# Designing a minibinder against ribosomal protein bS6

The target is small ribosomal subunit protein bS6 from an unclassified Marinitoga.

Target sequence: MKERIYEVMFIVSPELSEENRNNEVEKVKNWIEEKVGGEIQHWERWGMRKLAYRTHQGYTEGDYTWGIFKATPDKVNALDGLFRINSQNTFRWQVFRREDLEKAEKIKQKKVEENKEVVVEEPVNSEE

Starting binder sequence: QIEILEEEKGEYSFFSKGGFYRILFPSKELSERIYEKLKEKYKDVKRFEINEDVYEIIFLDEPQ

All structures and binding effects here are computed estimates that have not been tested by experiment.

## 1. p.Lys46Val

The starting design is the first template, the sequence to build on and compare against. Its Lys46, in strand 3, lies against target Glu44 and Trp46. With valine there, the candidate ranks far lower. No reliable bound arrangement emerges, though a short, neutral side chain plausibly lacks the reach and charge this spot favors.

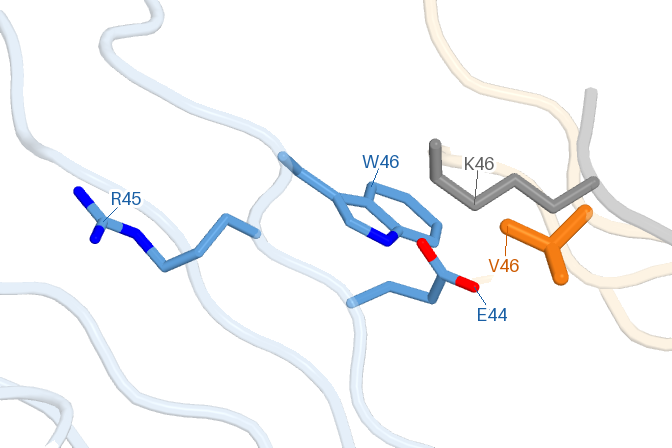
p.Lys46Val near target Glu44, Arg45 and Trp46, with the old side chain gray, the new one orange and target residues blue. In every panel, a dashed line is a polar contact in that particular model; the text goes by what most predictions agree on, which may be fewer bonds.

## 2. p.Asp53Glu

Binder Asp53, in a loop, rests on target Lys108 and forms a salt bridge with it. The ranking is essentially unchanged, so the template stays. The longer glutamate pairs with target Lys111 instead, apparently trading one salt bridge for an equivalent one.

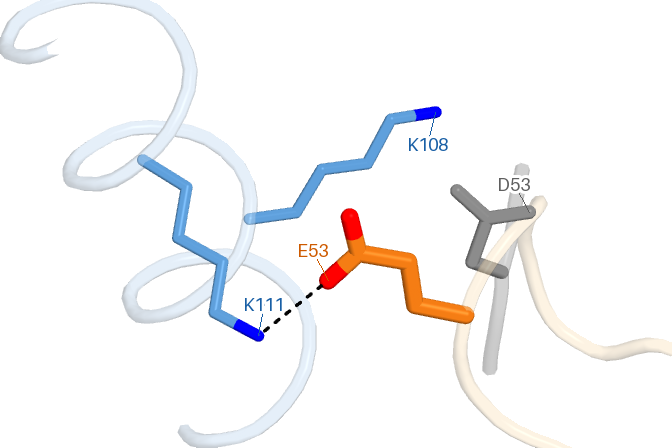
p.Asp53Glu beside target Lys108 and Lys111.

## 3. p.Lys17Arg + p.Arg22Tyr

Binder Lys17, in strand 1, touches target Phe96. Arg22, in strand 2, forms a salt bridge with target Glu7 while sitting near the like-charged Arg98. The modelled interaction gets weaker, and neither substitution is kept.

Arg17 still touches Phe96, while Tyr22 hydrogen-bonds to Glu7 and lies against Glu7 and Phe96. The binder shifts, losing contacts with target His42, Glu44 and Arg49. Removing the salt bridge to Glu7 may contribute, but this pair cannot separate the causes.

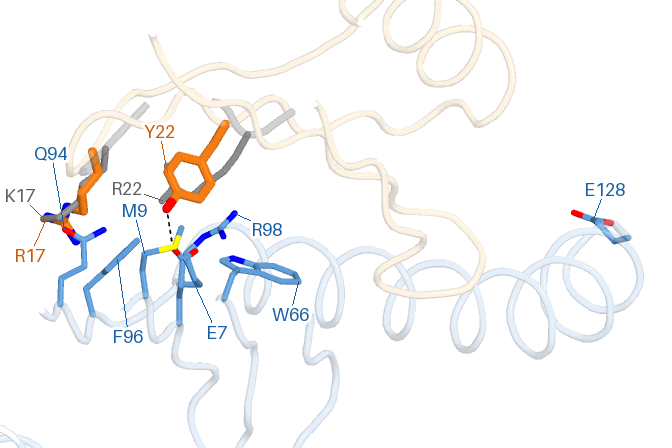
p.Lys17Arg + p.Arg22Tyr, with target residues including Glu7, Phe96 and Arg98.

## 4. p.Phe15Trp + p.Glu62Gln

In strand 1, binder Phe15 leans on target Phe96 and Arg98, while loop residue Glu62 makes a salt bridge with target Arg49. This candidate ranks lower and is dropped.

Trp15 preserves the packing and adds a hydrogen bond to target Asp100, but Gln62 only grazes target Leu51 and Ala52. Binder Asp53 also loses its bridge to Lys108. The missing charge pairs may outweigh the new bond, though neither substitution is isolated.

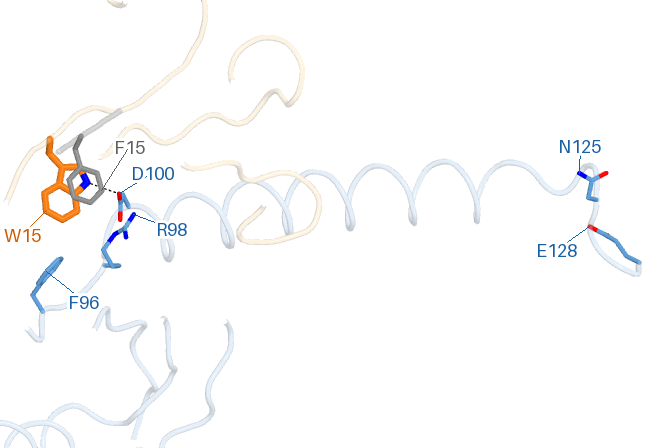
p.Phe15Trp, with target residues including Phe96, Arg98 and Asp100.

## 5. p.Phe48Thr

Binder Phe48, in strand 3, sits against target His42 and Trp66. Threonine weakens the modelled interaction, leaving the template in place. It touches only Trp66, and the binder's loops lose some contacts with target Trp46 and Arg49. A small, polar side chain probably covers too little of this aromatic patch.

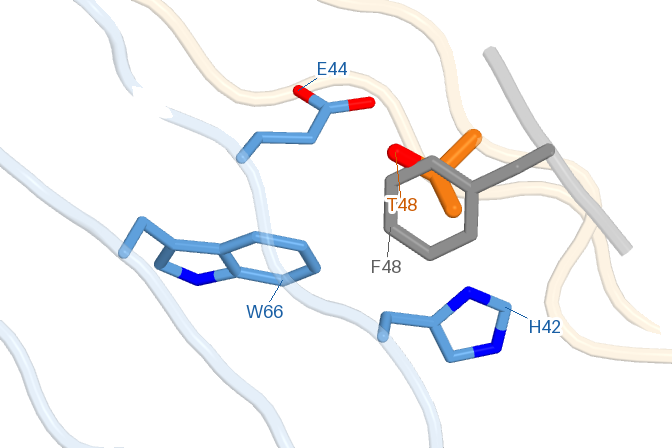
p.Phe48Thr near target His42, Glu44 and Trp66.

## 6. p.Arg22Tyr

This time binder Arg22, the salt-bridge partner of target Glu7, is replaced alone. The candidate ranks lower and is set aside.

Tyr22 again hydrogen-bonds to Glu7 and contacts Phe96. Binder Phe48 gains target Trp46 but loses His42, other packing slips, and binder Glu56 now lies close to Glu7. Arginine's positive charge likely helps these two acids tolerate each other, which a neutral ring cannot do.

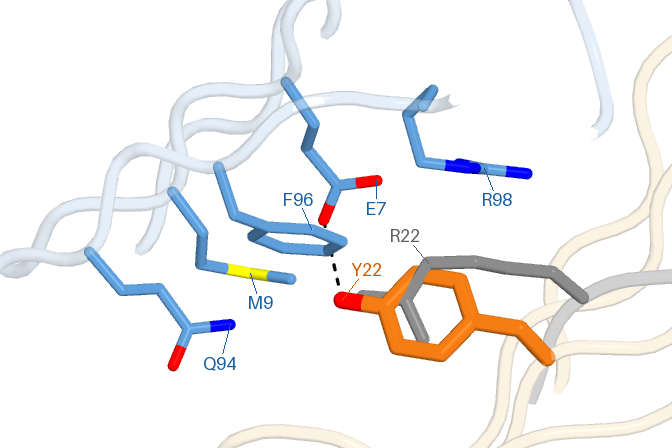
p.Arg22Tyr, with target residues including Glu7, Phe96 and Arg98.

## 7. p.Leu24Tyr + p.Glu56Asn

Binder Leu24, in strand 2, nestles against Asp100 and Leu101 on a target helix. Glu56, in strand 4, pairs with target Arg98. The ranking falls steeply, and both substitutions are discarded. The model cannot place this binder with confidence. Added bulk beside the helix, the lost negative charge, or both could be responsible.

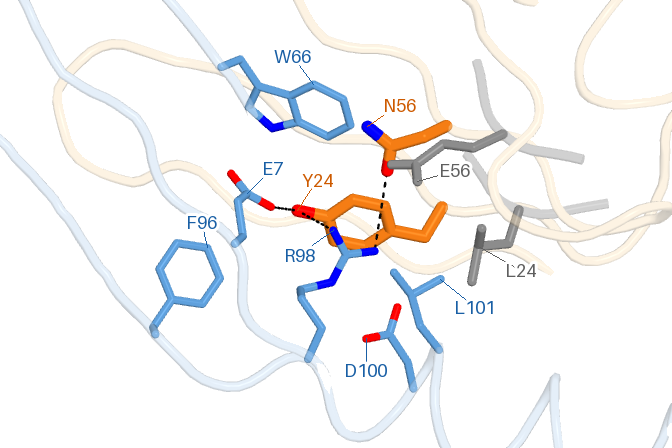
p.Leu24Tyr + p.Glu56Asn, with target residues including Arg98, Asp100 and Leu101.

## 8. p.Ile58Lys

Binder Ile58, in strand 4, lies against target Trp46 and Trp66. With lysine, the modelled interaction gets much weaker, so isoleucine stays.

Lys58 still touches both tryptophans and even forms a salt bridge with target Glu7. However, it approaches the positive Arg98, and binder Ile50 loses target Leu101. Bringing a charge into this hydrophobic patch probably costs more than the bridge repays.

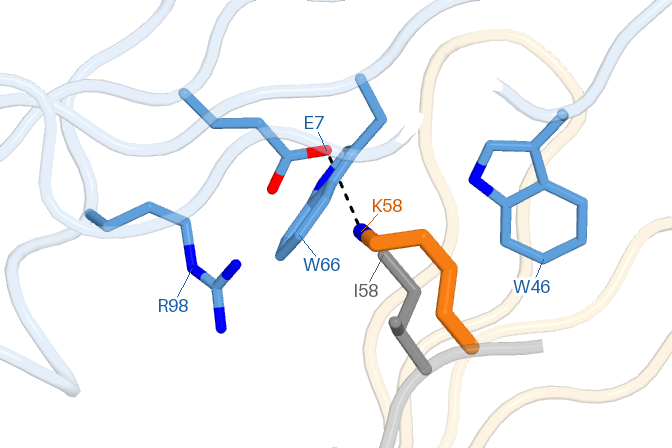
p.Ile58Lys among target Glu7, Trp46, Trp66 and Arg98.

## 9. p.Glu56Asp

Binder Glu56, which bridges to target Arg98, is shortened by one carbon. The candidate ranks below the template and is not kept.

Asp56 retains the bridge. Binder Arg22 and Asn51 gain packing against target Arg98 and Lys108 respectively, while binder Lys46 loses target Glu44. The shorter reach may force a less favorable fit, but the contacts offer no clear explanation.

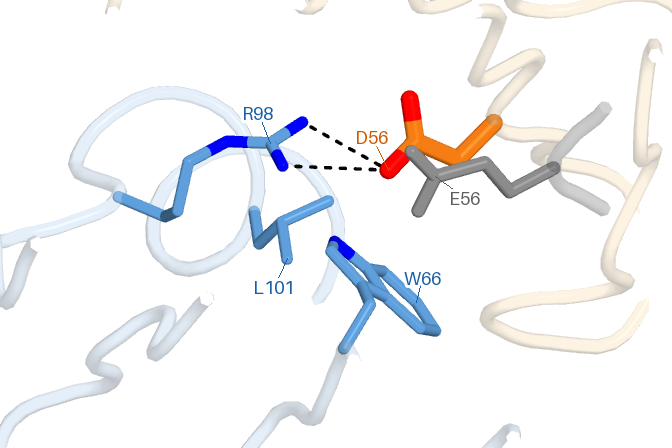
p.Glu56Asp near target Trp66, Arg98 and Leu101.

## 10. p.Phe48Arg + p.Glu56Ala

Binder Phe48 covers target His42 and Trp66, and Glu56 supplies the counter-charge to target Arg98. Replacing both sends the candidate far down the ranking, and the template holds. No dependable binding position is found. Each position has already proved sensitive alone, so either the charge on the aromatic patch or the missing acid could matter.

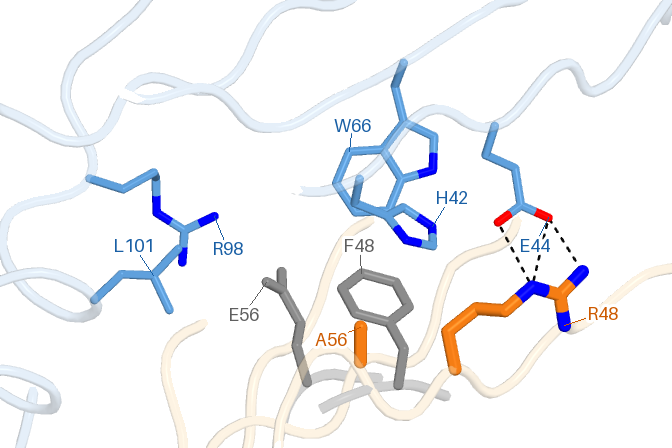
p.Phe48Arg + p.Glu56Ala, with target residues including His42, Trp66 and Arg98.

## 11. p.Lys17Val + p.Ile50Gly

Binder Lys17 contacts target Phe96. Ile50, in strand 3, touches target His42 and Leu101 and makes a backbone hydrogen bond to His42. This candidate ranks far lower and goes no further.

Its placement on the target is uncertain. Glycine removes a hydrophobic side chain and tends to loosen a strand, making it a reasonable suspect, but valine's share is unknown.

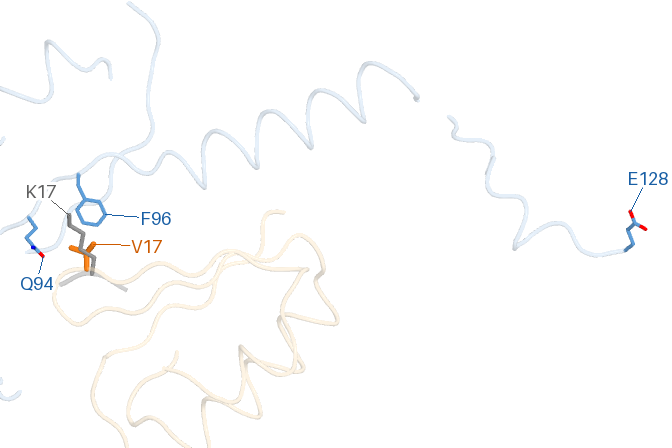
p.Lys17Val, with target residues including Gln94 and Phe96.

## 12. p.Asn51Ser

Binder Asn51, in strand 3, makes only glancing contact with Glu105 on the target helix. With serine the modelled interaction gets stronger, and this candidate becomes the template.

Ser51 settles against Glu105, perhaps because a smaller polar side chain fits closer to the helix. The gain comes despite the loss of the salt bridge between binder Asp53 and target Lys108, suggesting that this bridge is dispensable.

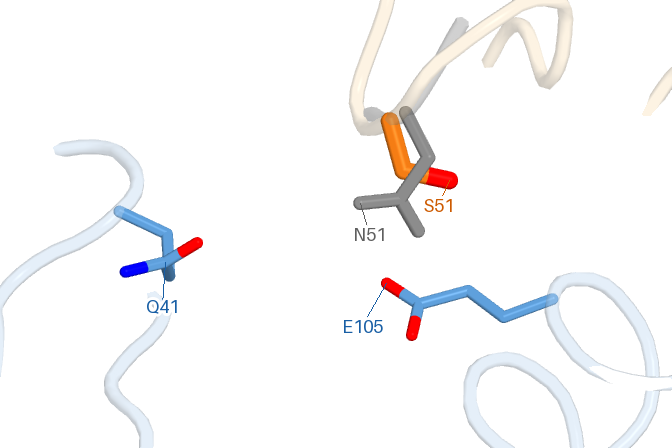
p.Asn51Ser near target Gln41 and Glu105.

## 13. p.Asp44Val + p.Phe48Tyr

Binder Asp44, in a loop, touches target Trp46 and Arg49 and forms a salt bridge with the latter. Phe48 rests on target His42 and Trp66. The modelled interaction weakens sharply, and neither substitution is retained.

Val44 merely touches Arg49. Tyr48 keeps Trp66 but exchanges His42 for Glu44, hydrogen-bonding to target Glu44 and Trp46. Binder Leu60 loses both Trp46 and Arg49. The new bonds seemingly cannot make up for the disturbance around Arg49, though either substitution could be its source.

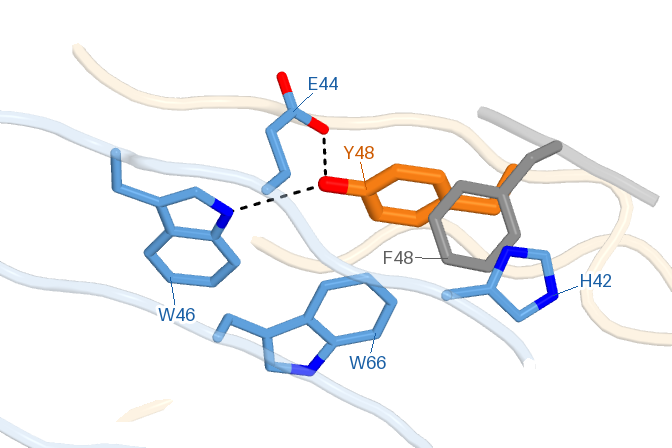
p.Phe48Tyr among target His42, Glu44, Trp46 and Trp66.

## 14. p.Leu24Tyr

Binder Leu24, which packs against target Asp100 and Leu101, now changes on its own. The candidate ranks far lower, so leucine remains. Tyr24 contacts target Ala104 in place of both former partners, suggesting that the ring does not fit leucine's niche. This substitution could by itself account for the drop in candidate 7.

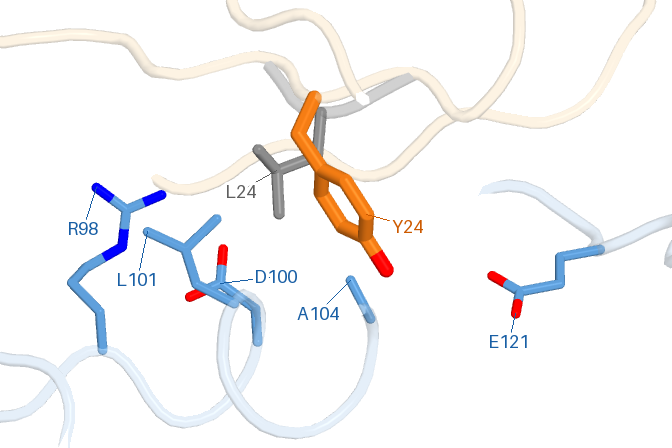
p.Leu24Tyr, with target residues including Asp100, Leu101 and Ala104.

## 15. p.Phe14Pro + p.Ser51Asn

Binder Phe14, in strand 1, has no consistent target contact, while Ser51 lies against target Glu105. The modelled interaction gets much weaker, and the template is unchanged.

Pro14 has no consistent contact either, Asn51 just brushes target Lys108, and binder Leu60 loses target Trp46. Restoring asparagine undoes an earlier gain. Proline, which lacks a backbone hydrogen-bond donor, may also distort the strand.

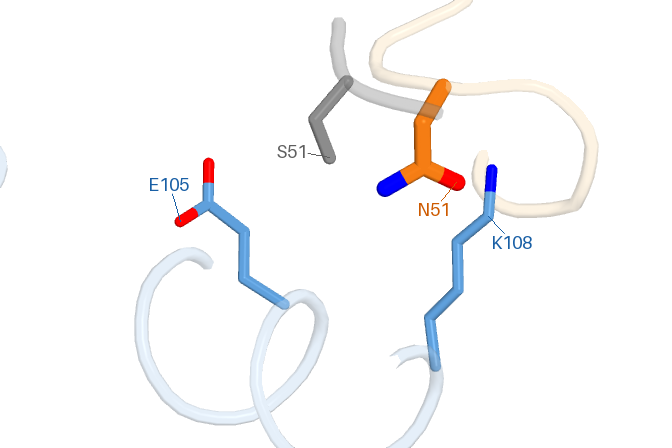
p.Ser51Asn near target Glu105 and Lys108.

## 16. p.Pro26Leu + p.Phe48Met

Binder Pro26 sits in a loop with no lasting hold on the target, and Phe48 contacts target His42 and Trp66. This candidate ranks higher, and both substitutions enter the template.

Leu26 lies along target Ala104, Ile107 and Lys108, with a backbone hydrogen bond to Lys108. Met48, flexible and nonpolar, keeps phenylalanine's partners. The added helix contact is a plausible source of the gain, but neither substitution is tested separately.

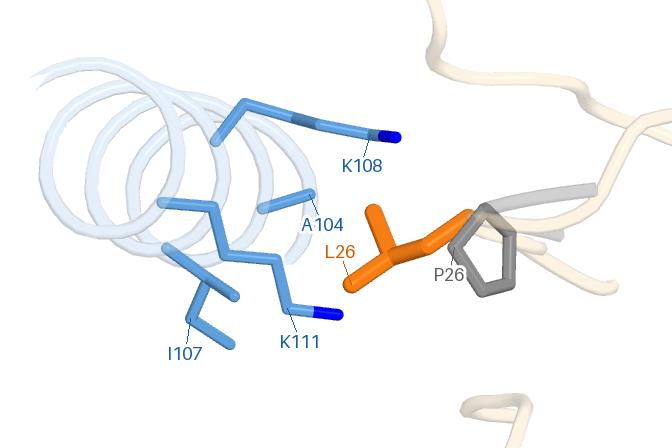
p.Pro26Leu beside target Ala104, Ile107, Lys108 and Lys111.

## 17. p.Arg22Tyr

In the updated template, binder Arg22 both packs against target Glu7 and forms a salt bridge with it, still close to Arg98. Tyrosine weakens the modelled interaction and is not adopted.

Tyr22 hydrogen-bonds to Glu7 and touches Glu7, Phe96 and Arg98. Yet the binder moves, its Leu26 loses part of its hold on the helix, and its Glu56 again nears Glu7. Positive charge appears more valuable here than extra packing.

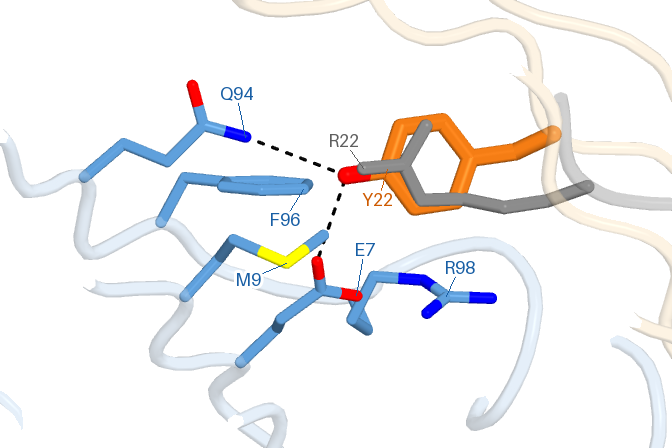
p.Arg22Tyr, with target residues including Glu7, Phe96 and Arg98.

## 18. p.Lys46Arg

Binder Lys46 at this point packs only against target Trp46. Arginine lifts the ranking and is carried into the template.

Arg46 keeps that contact, forms a salt bridge with target Glu44 and hydrogen-bonds to the backbone of target Arg45. Its long side chain and broad guanidinium group probably serve these partners well enough to offset the nearby positive charge of target Arg49.

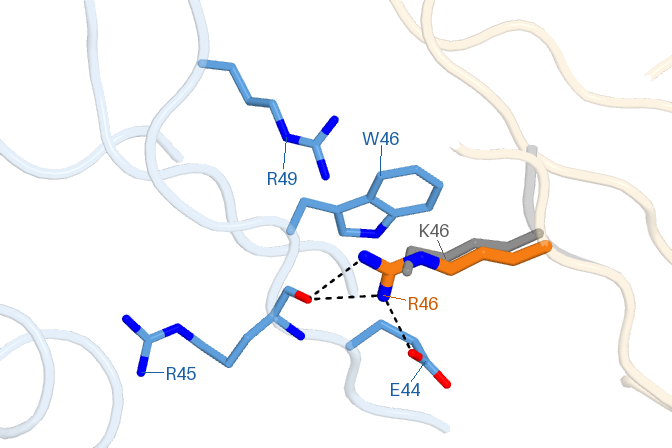
p.Lys46Arg among target Glu44, Arg45, Trp46 and Arg49.

## 19. p.Leu60Gln

Binder Leu60, in a loop, lies against target Trp46 and Arg49. The modelled interaction is far weaker with glutamine, which is not kept.

Gln60 hydrogen-bonds to Arg49 but gives up the packing. The binder shifts, and although some contacts form elsewhere, its Leu26 loses target Ala104 and Lys108. Leucine's nonpolar contact probably helps position the whole binder.

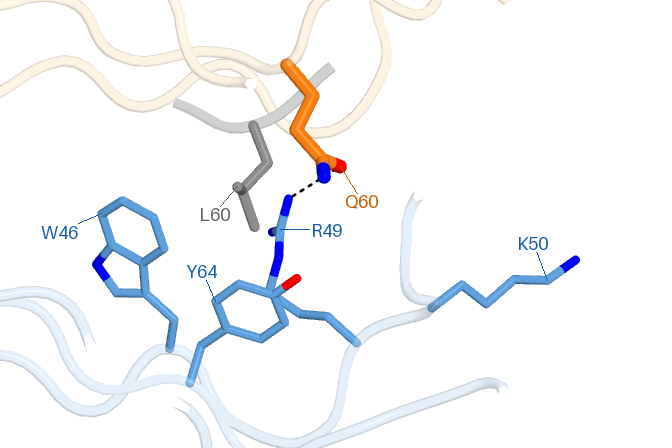
p.Leu60Gln near target Trp46, Arg49, Lys50 and Tyr64.

## What the predictions favor

The best design is candidate 18, carrying p.Pro26Leu + p.Lys46Arg + p.Phe48Met + p.Asn51Ser. It ranks far higher than the starting design, and its interface is predicted with confidence.

Final binder sequence: QIEILEEEKGEYSFFSKGGFYRILFLSKELSERIYEKLKEKYKDVRRMEISEDVYEIIFLDEPQ

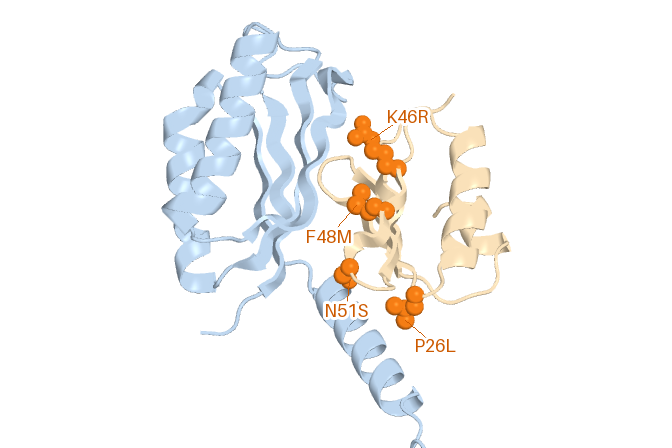
The whole final complex, with the target pale blue, the binder pale orange and the side chains that differ from the start as orange spheres.

The predictions favor nonpolar cover for the target's aromatic strand residues. Binder Met48 lies over His42 and Trp66, Ile58 over Trp46 and Trp66, and Leu60 over Trp46 and Arg49. Binder Phe20, never varied, also sits on the tryptophans, while Phe15 and Lys17 meet target Phe96. Binder Ile50 adds packing and a backbone hydrogen bond to target His42.

Along the target helix, the models favor leucine at binder position 24, a small polar serine at 51 facing Glu105, and possibly leucine at 26. Around these patches they favor matched charges: binder Arg22 for target Glu7, Arg46 for Glu44, and the full length of Glu56 for Arg98. Binder Asp44 and Glu62 pair with target Arg49, though neither is tested alone. Position 53 accepts either acid.

The predictions argue against polar or charged replacements in the hydrophobic patch, tyrosine at binder position 22 or 24, and shortening the charged side chains at 46 or 56. On this target, a new hydrogen bond or salt bridge is not expected to help if it costs the nonpolar fit or upsets the surrounding charge balance.